# Nanobody substitutions against an Acidobacteriota anti-sigma factor antagonist

Target, an anti-sigma factor antagonist from Acidobacteriota: MQKLSLEIRVSDDVTVVYCRGRIVYDEAATLSEKLAELLPHSRQVVLELSAVKMMDGAGLGELVLLLMWAQANQGTIMLAAPNPRVHELLKLTRLASVFEIHPRVEDAILALRGQLA

Starting nanobody: QVQLQESGGGLVQAGGSLRLSCAASGSFFSIVAMDWDRQAPGKQRELVATIAFNGRINYADSVKGRFTISRDNAKNTVYLQMNSLKPEDTAVYYCNALLLLPGPRLGNYWGQGTQVTVSS

A model of the two together, with the target as the first chain:
């Protein structure tokens, strides 16, 4: 099984986190811990999900906790490029009405910069 | 351990109004979102309205402008104000809560449903 790995790219006030592997019970806290290290520098985060093959209930719970934490600290987290299986999971769990989801990272970045402008 | 209590359904004439309530109780960290769904006889359950913890609200096209979802966070309660009711709004209305539970993990919980009947 591919463990969760993250590639982080920072541009001005937006951090893009490219996620690869699985956002599941044993790996979801790694995402939260890494983002806690990054958020003091950028509170506008895009999670790029095109290489994420699977999420489970614990992974989804960590994403919601992270979103709630970000918003309490005047930041936000957007999701970008989920594959069709992951996108359907987000719809079925009702998280598509909670997270802002874009088909591409570029769309998410524009949305974040539009909110700031 | 989690309970949802719906109320406010009933029989009303077309053009009338009803207000539904759904209160969440039990062991959970927070309410991520609360929804109203409905199911008419012989039809699939459909989403009517949703309100998320961050203030995002969505409505089905068929109820926009007539229904309003709102919440009272102190009471863990969501409301659906239904105005200009039509016979096609006749259905059992279900409350759904997306909750953040210890772990952390997500849980979806449904109420028992409340009947809304709109007579022509």
């Amino acid at each position: 099984m591919q463990k969760l790995s993250l590639e982080i790219r920072v541009s001005d006030d937006v951090t893009v986190v490219y996620c690869r592997g699985r956002i599941v019970y044993d790996e979801a806290a790694t995402l939260s811990e890494k983002l806690a290290e990054l958020l003091p520098h950028s509170r506008q985060v895009v999670l790029e999900l095109s290489a994420v093959k699977m999420m489970d209930g614990a992974g989804l719970g960590e994403l919601v906790l992270l979103l709630m934490w970000a918003q309490a600290n005047q930041g936000t987290i957007m999701l970008a490029a989920p594959n069709p299986r992951v996108h359907e999971l987000l719809k079925l769990t009702r998280l598509a009405s909670v997270f802002e989801i874009h088909p591409r990272v570029e769309d998410a970045i524009l949305a974040l910069r539009g909110q700031l402008a | 351990q989690v309970q949802l209590q719906e109320s406010g359904g009933g029989l009303v004439q077309a053009g009338g109004s009803l207000r539904l309530s759904c209160a969440a109780s039990g062991s959970f960290f927070s309410i991520v979102a609360m929804d109203w769904d409905r199911q008419a006889p012989g039809k699939q359950r459909e989403l009517v309205a949703t309100i998320a913890f961050n203030g995002r609200i969505n409505y089905a096209d068929s109820v926009k402008g007539r229904f309003t979802i709102s919440r009272d966070n102190a009471k863990n309660t969501v409301y659906l104000q239904m105005n200009s009711l039509k016979p096609e709004d006749t259905a059992v209305y279900y409350c759904n809560a997306l909750l953040l539970l210890p772990g952390p993990r997500l849980g979806n919980y449904w109420g028992q449903g409340t009947q809304v009947t709109v007579s022509s």

The site combined a largely hydrophobic helical face of the target (L60 to Q71) with the stretch from T93 to E100, mostly loop. There, target R94 formed salt bridges with binder D35 and D37. Numbering is sequential along each chain, with no antibody scheme applied.

All structures and binding effects here were computed, and experiments would be needed to confirm them. Each mutant was built on the current lead, initially the starting nanobody.

## 1. P104R + L106R

In CDR3, P104 lay against target G61 and E62, and L106 against target L60, G61, V64 and L95. The pair was predicted to weaken binding greatly. No reliable pose emerged, possibly because a charged arginine suited the greasy patch under L106 poorly.

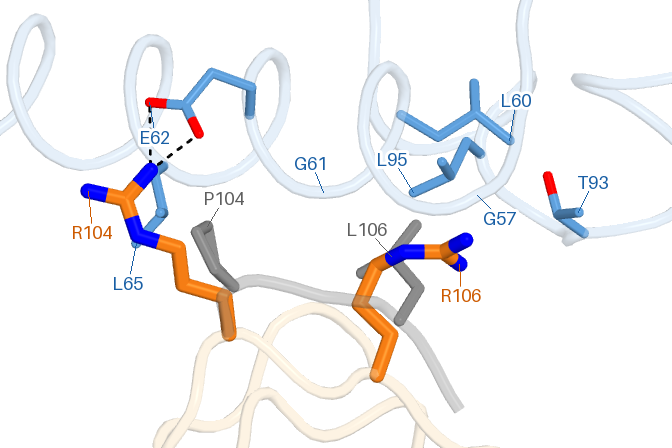
P104R and L106R near target L60, G61, E62 and L95, with old side chains gray, new ones orange and target residues blue. In every panel, a dashed line is a polar contact in that particular model; the text counts only contacts that most of the models share.

## 2. N96P

N96 in CDR3 only grazed target R94. With proline there, the nanobody was modelled as a looser partner. P96 still grazed R94, but framework W110 lost its contact with that arginine, suggesting a disturbance at the base of the loop.

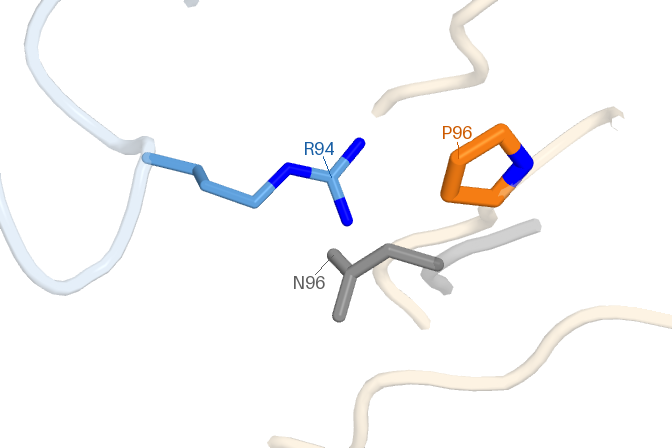
N96P beside target R94.

## 3. F53P + R56K + P104S

In CDR2, F53 covered target L67, M68, Q71 and V98, and R56 hydrogen-bonded to the target's S97 backbone. P104 met target G61 and E62. Against the current lead, this mutant likely lost badly on binding. It could not be placed with confidence. Removing the aromatic ring was a plausible cause, though untested alone.

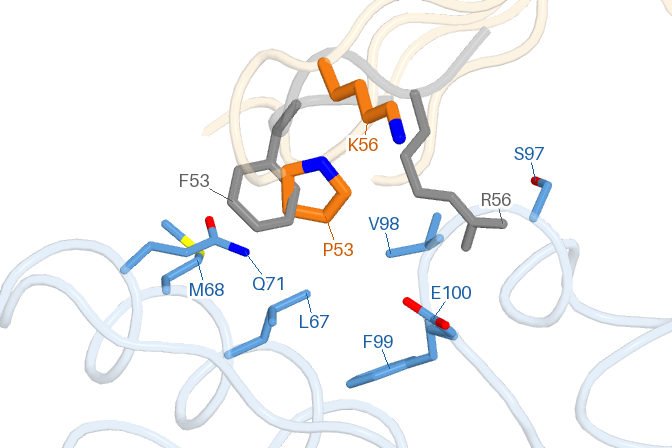
F53P and R56K near target L67, M68, Q71 and S97.

## 4. N54L + P104R

N54 in CDR2 hydrogen-bonded to the backbone of target V98, while P104 rested on target G61 and E62. The current lead was expected to remain the better binder. The mutant's pose was uncertain. Leucine cannot make side-chain hydrogen bonds, but P104R could equally have been responsible.

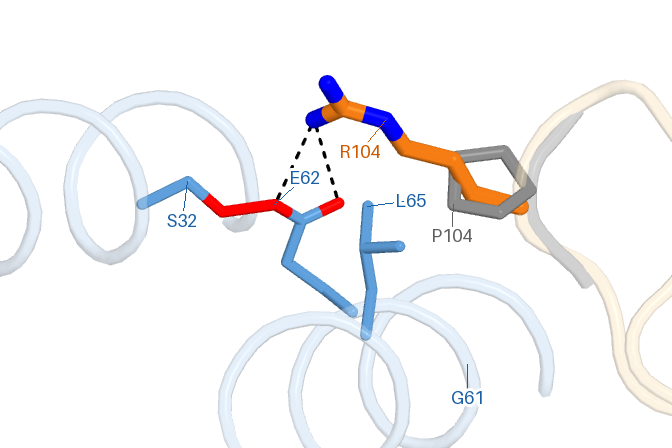
P104R near target G61, E62 and L65.

## 5. L100P + L106P

L100 in CDR3 brushed target G61, L65 and M68, and L106 covered the hydrophobic patch around target V64. Predicted affinity fell steeply relative to the current lead. No dependable pose was found. Two more prolines may have bent CDR3 while also removing leucine surface.

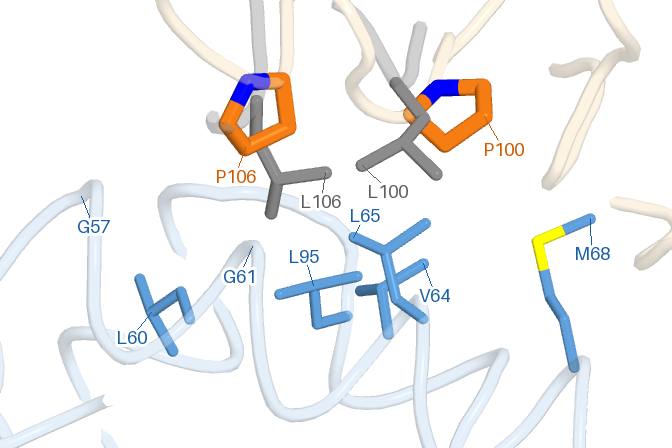
L100P and L106P near target L60, G61, V64, L65 and M68.

## 6. R56S + L98I

R56 bonded to the target's S97 backbone, and L98 in CDR3 leaned on target L95. Computed affinity declined. S56 hardly reached S97, and I98 shifted onto target R94, which lost its D37 salt bridge and W110 contact. The branched isoleucine may have crowded R94, although the shorter residue at 56 could also have contributed.

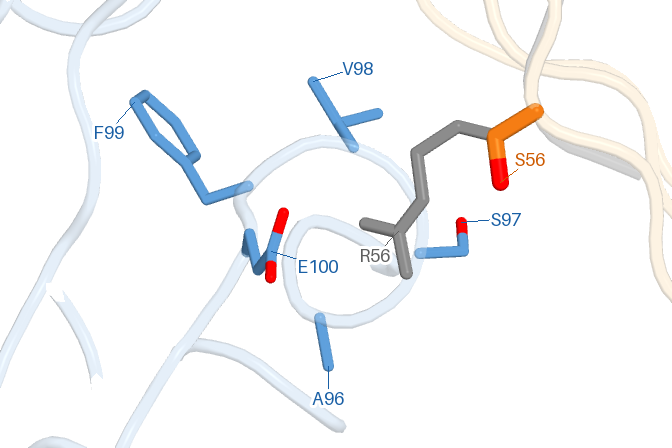
R56S beside target S97, V98 and E100.

## 7. L106F + N108T

L106 touched target L60, G61, V64 and L95, while nearby N108 skimmed target R94. These substitutions weakened predicted binding. F106 kept G61 and V64 and reached L65, but gave up L60 and L95, and T108 had no stable contact. The ring perhaps fitted this patch less well than leucine.

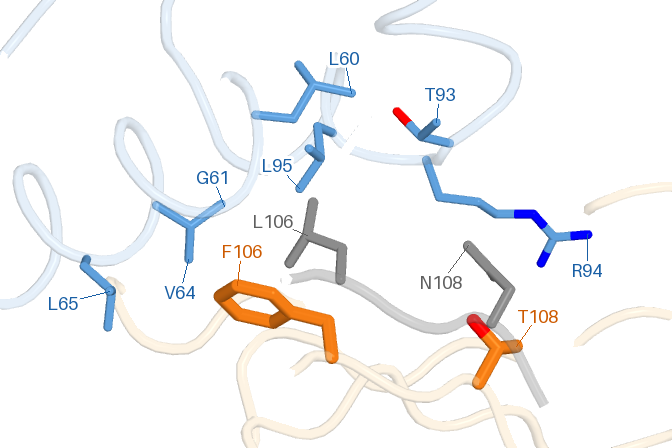
L106F and N108T near target L60, V64, L65, R94 and L95.

## 8. A33S + P104A

A33 in CDR1 lightly touched target V98, and P104 sat on target G61 and E62. The pair made a tighter predicted partner and became the current lead. S33 brushed target R94 as well as V98, A104 settled against target L65, and binder T50 picked up target S97. A more flexible CDR3 or the added hydroxyl may have helped, but neither was tested alone.

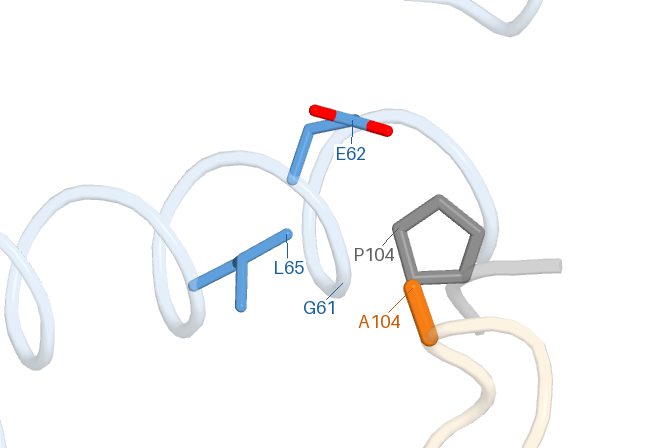
P104A near target G61, E62 and L65.

## 9. S30A + S33F + N54S

In the current lead, S30 in CDR1 grazed target M68, S33 grazed target R94 and V98, and N54 lay against target Q71. The mutant likely lost on binding by a wide margin. A30 pressed on M68 and F33 on R94, but S54 scarcely reached Q71. Binder T50, A52 and R56 lost contacts with target S97, V98 and E100, respectively. The bulky F33 may have pushed that loop away.

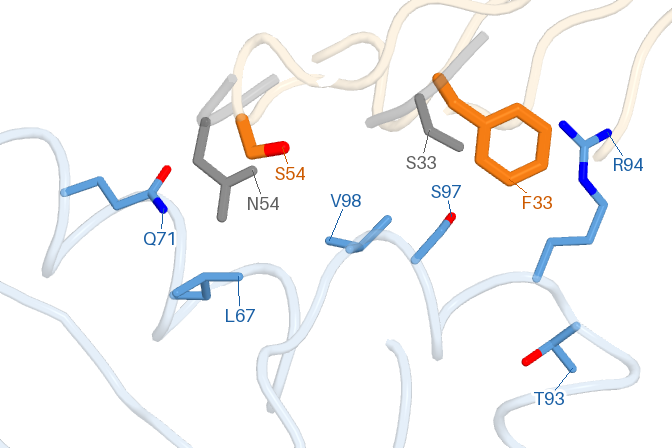
S33F and N54S near target Q71, R94, S97 and V98.

## 10. S33A + N54Y

S33, at the edge of target R94 and V98, reverted to alanine, and tyrosine replaced N54 beside target Q71. The current lead was predicted to be much the better binder. Y54 touched target L67, Q71 and V98 and bonded to the V98 backbone. However, binder A52 and F53 lost V98, and T50 lost target S97. The contacts did not establish which substitution was costly.

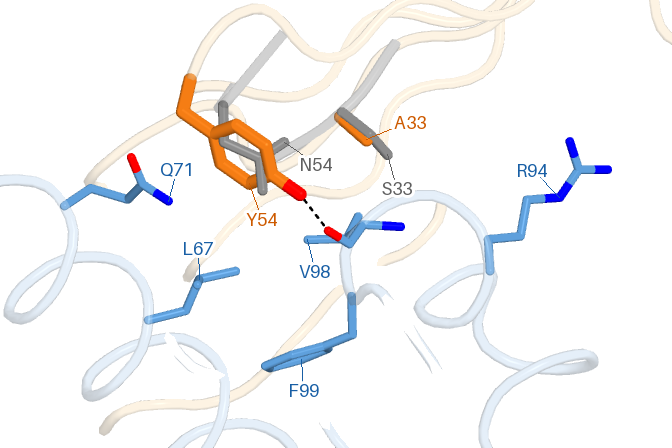
S33A and N54Y near target L67, Q71, R94 and V98.

## 11. N54Y + R56K + G107A

N54 contacted target Q71, R56 held the target's S97 backbone and formed a salt bridge with target E100, and G107 in CDR3 had no steady partner. Predicted affinity rose, making this the current lead.

Y54 lay on Q71 and target V98 and bonded to the V98 backbone. K56 kept the S97 bond and touched E100 without the salt bridge, while binder N58 gained a bond to the S97 backbone. A107 stayed clear of the target. The added backbone bonds may have helped, but N54Y had also appeared in mutant 10, so its effect evidently depended on the accompanying residues.

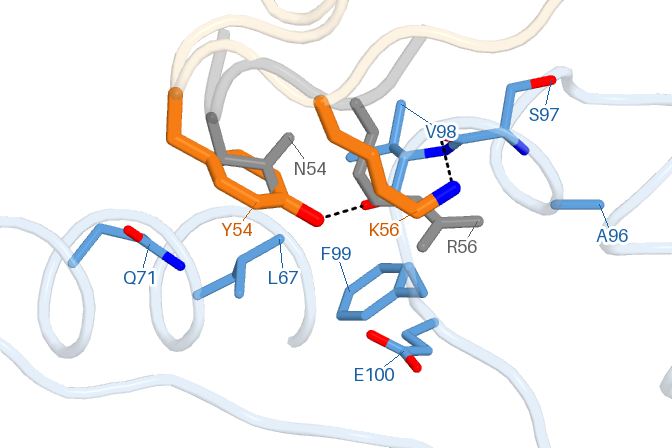
N54Y and R56K near target Q71, S97, V98 and E100.

## 12. F53Y + Y54D

F53 rested on target L67, M68 and Q71, and Y54 linked target Q71 and V98. Modelled affinity declined sharply. Y53 kept its helix contacts and added V98, but D54 merely brushed Q71, and binder K56 let go of target S97 and E100. A short, charged side chain probably replaced the ring at 54 poorly, though F53Y may have shared the cost.

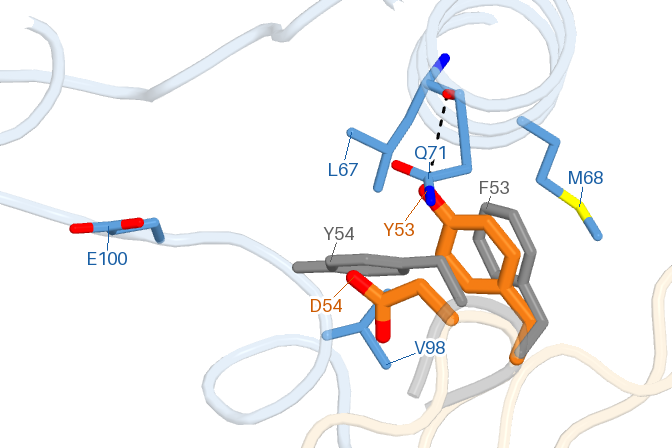
F53Y and Y54D near target L67, M68, Q71 and V98.

## 13. S30N

S30 made only glancing contact with target M68. Asparagine strengthened predicted binding and was carried forward in the current lead. N30 sat firmly against M68, while binder N96 gained contact with target R94, and binder L100 with target G61 and V64. The longer side chain probably filled a gap and helped seat CDR3.

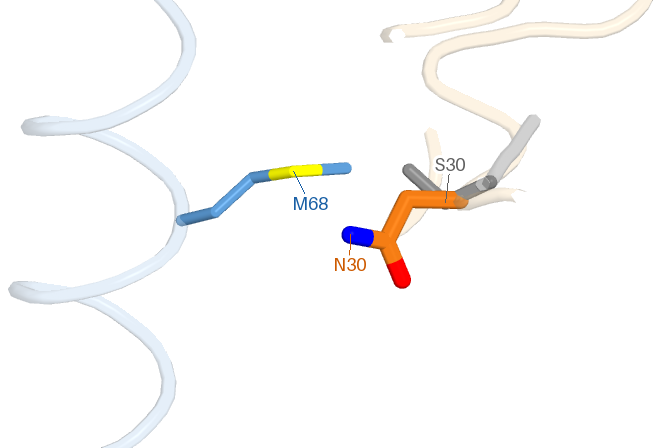
S30N beside target M68.

## 14. D35K + F53W

D35 in CDR1 paired with target R94, and F53 lay on target L67, M68 and Q71. The mutant was modelled as a far looser partner, with no trustworthy pose. Lysine would be expected to repel R94, and tryptophan may have been too large, but the effects could not be separated.

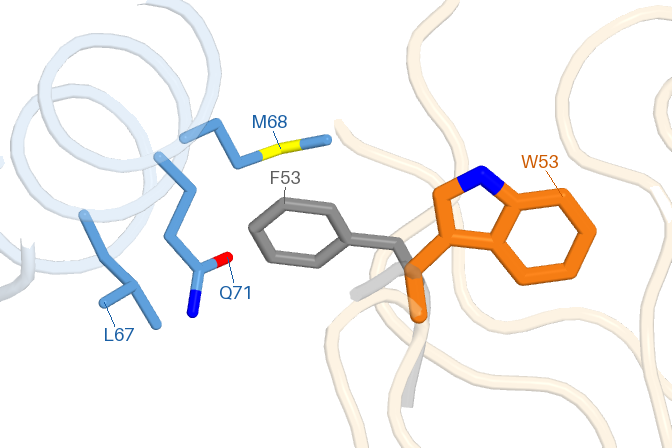
F53W near target L67, M68 and Q71.

## 15. I31T

I31 in CDR1 just reached target M68. Threonine likely tied on binding, and the current lead was kept. T31 made the same faint contact, although binder N96 slipped off target R94. This side chain seemed to contribute little.

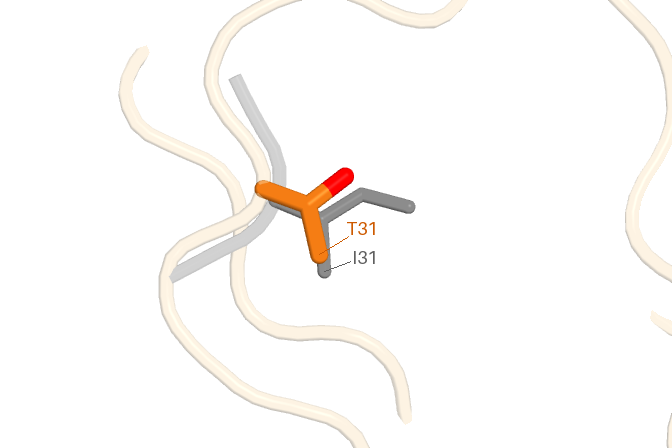
I31T, with no target residue close enough to be drawn.

## 16. K56S

K56 bonded to the target's S97 backbone and lay along target E100. The current lead was expected to remain the far stronger binder. S56 kept the bond but lost E100. Binder F53 came off target L67, M68 and Q71, while Y54 gained contacts with M68 and Q71. A long, basic side chain apparently helped hold CDR2 in position, consistent with mutant 6.

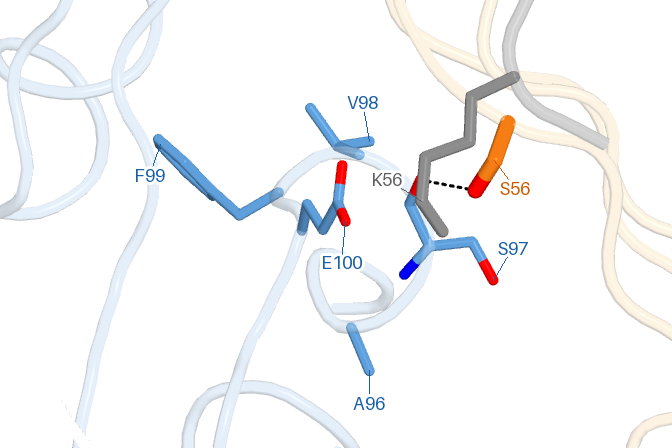
K56S near target S97 and E100.

## 17. S33N + F53Y + N58T

S33 skimmed target R94 and V98, F53 covered target L67, M68 and Q71, and N58 in CDR2 touched target S97. Computed affinity fell far below that of the current lead. N33 leaned on V98, but Y53 had no lasting contact and T58 only grazed S97. Binder Y54 and K56 both lost their bonds to the target backbone, suggesting that CDR2 had shifted as a whole.

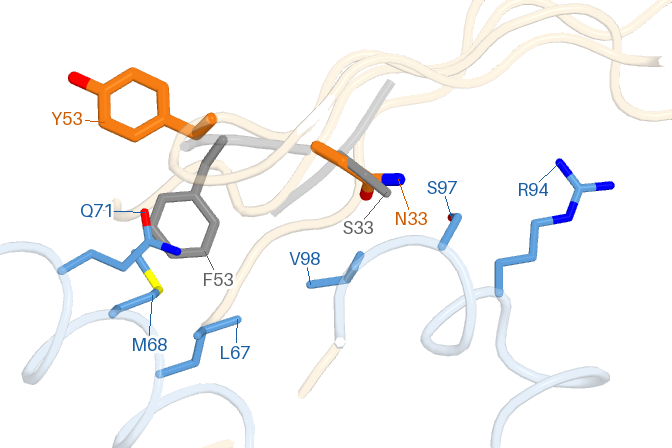
S33N and F53Y near target L67, M68, Q71, R94 and V98.

## 18. N30P + I31N

N30 sat against target M68, which I31 only brushed. Predicted affinity held about steady, and the current lead stayed. P30 and N31 reproduced those contacts, while binder N96 lost target R94. Covering M68 seemed to matter more than having an amide at 30.

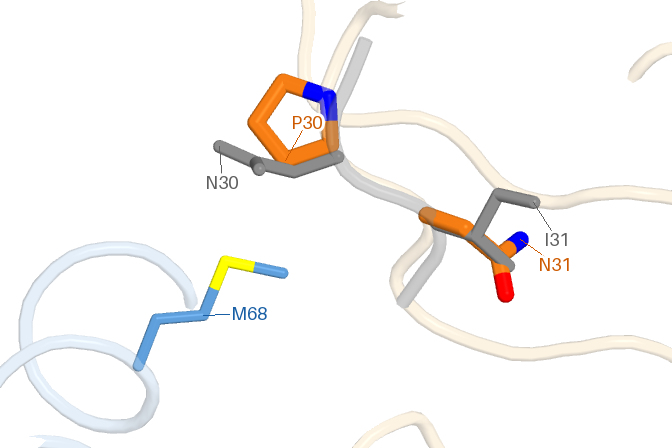
N30P and I31N beside target M68.

## What the target wants

The best design was mutant 13, carrying S30N + A33S + N54Y + R56K + P104A + G107A. Its interface was modelled with confidence, and it was predicted to bind far better than the start.

Final sequence: QVQLQESGGGLVQAGGSLRLSCAASGSFFNIVSMDWDRQAPGKQRELVATIAFYGKINYADSVKGRFTISRDNAKNTVYLQMNSLKPEDTAVYYCNALLLLPGARLANYWGQGTQVTVSS

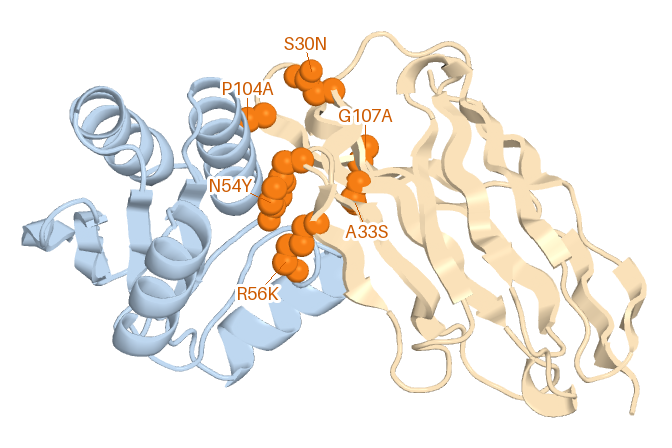
The final complex, with the target pale blue, the binder pale orange and side chains that differ from the start as orange spheres.

On the target helix, the predictions favored hydrophobic cover from binder F53, L100 and L106, with a small alanine at 104. Asparagine or proline at binder position 30 covered target M68, while position 31 tolerated polar replacements.

Along the target loop, they favored keeping binder D35 and D37 paired with target R94, W110 beside it, and binder L98 on target L95. A long, basic residue at binder position 56 suited target S97 and E100. Y54 bonded to the target's V98 backbone, but was favored only in the company of S33, K56 and A107.

The predictions argued against proline at binder position 96 and serine at 56, each tested alone. Evidence from combined substitutions was less certain, but disfavored replacing F53 or L106, adding prolines or arginines to CDR3, enlarging S33, and reversing the charge at 35.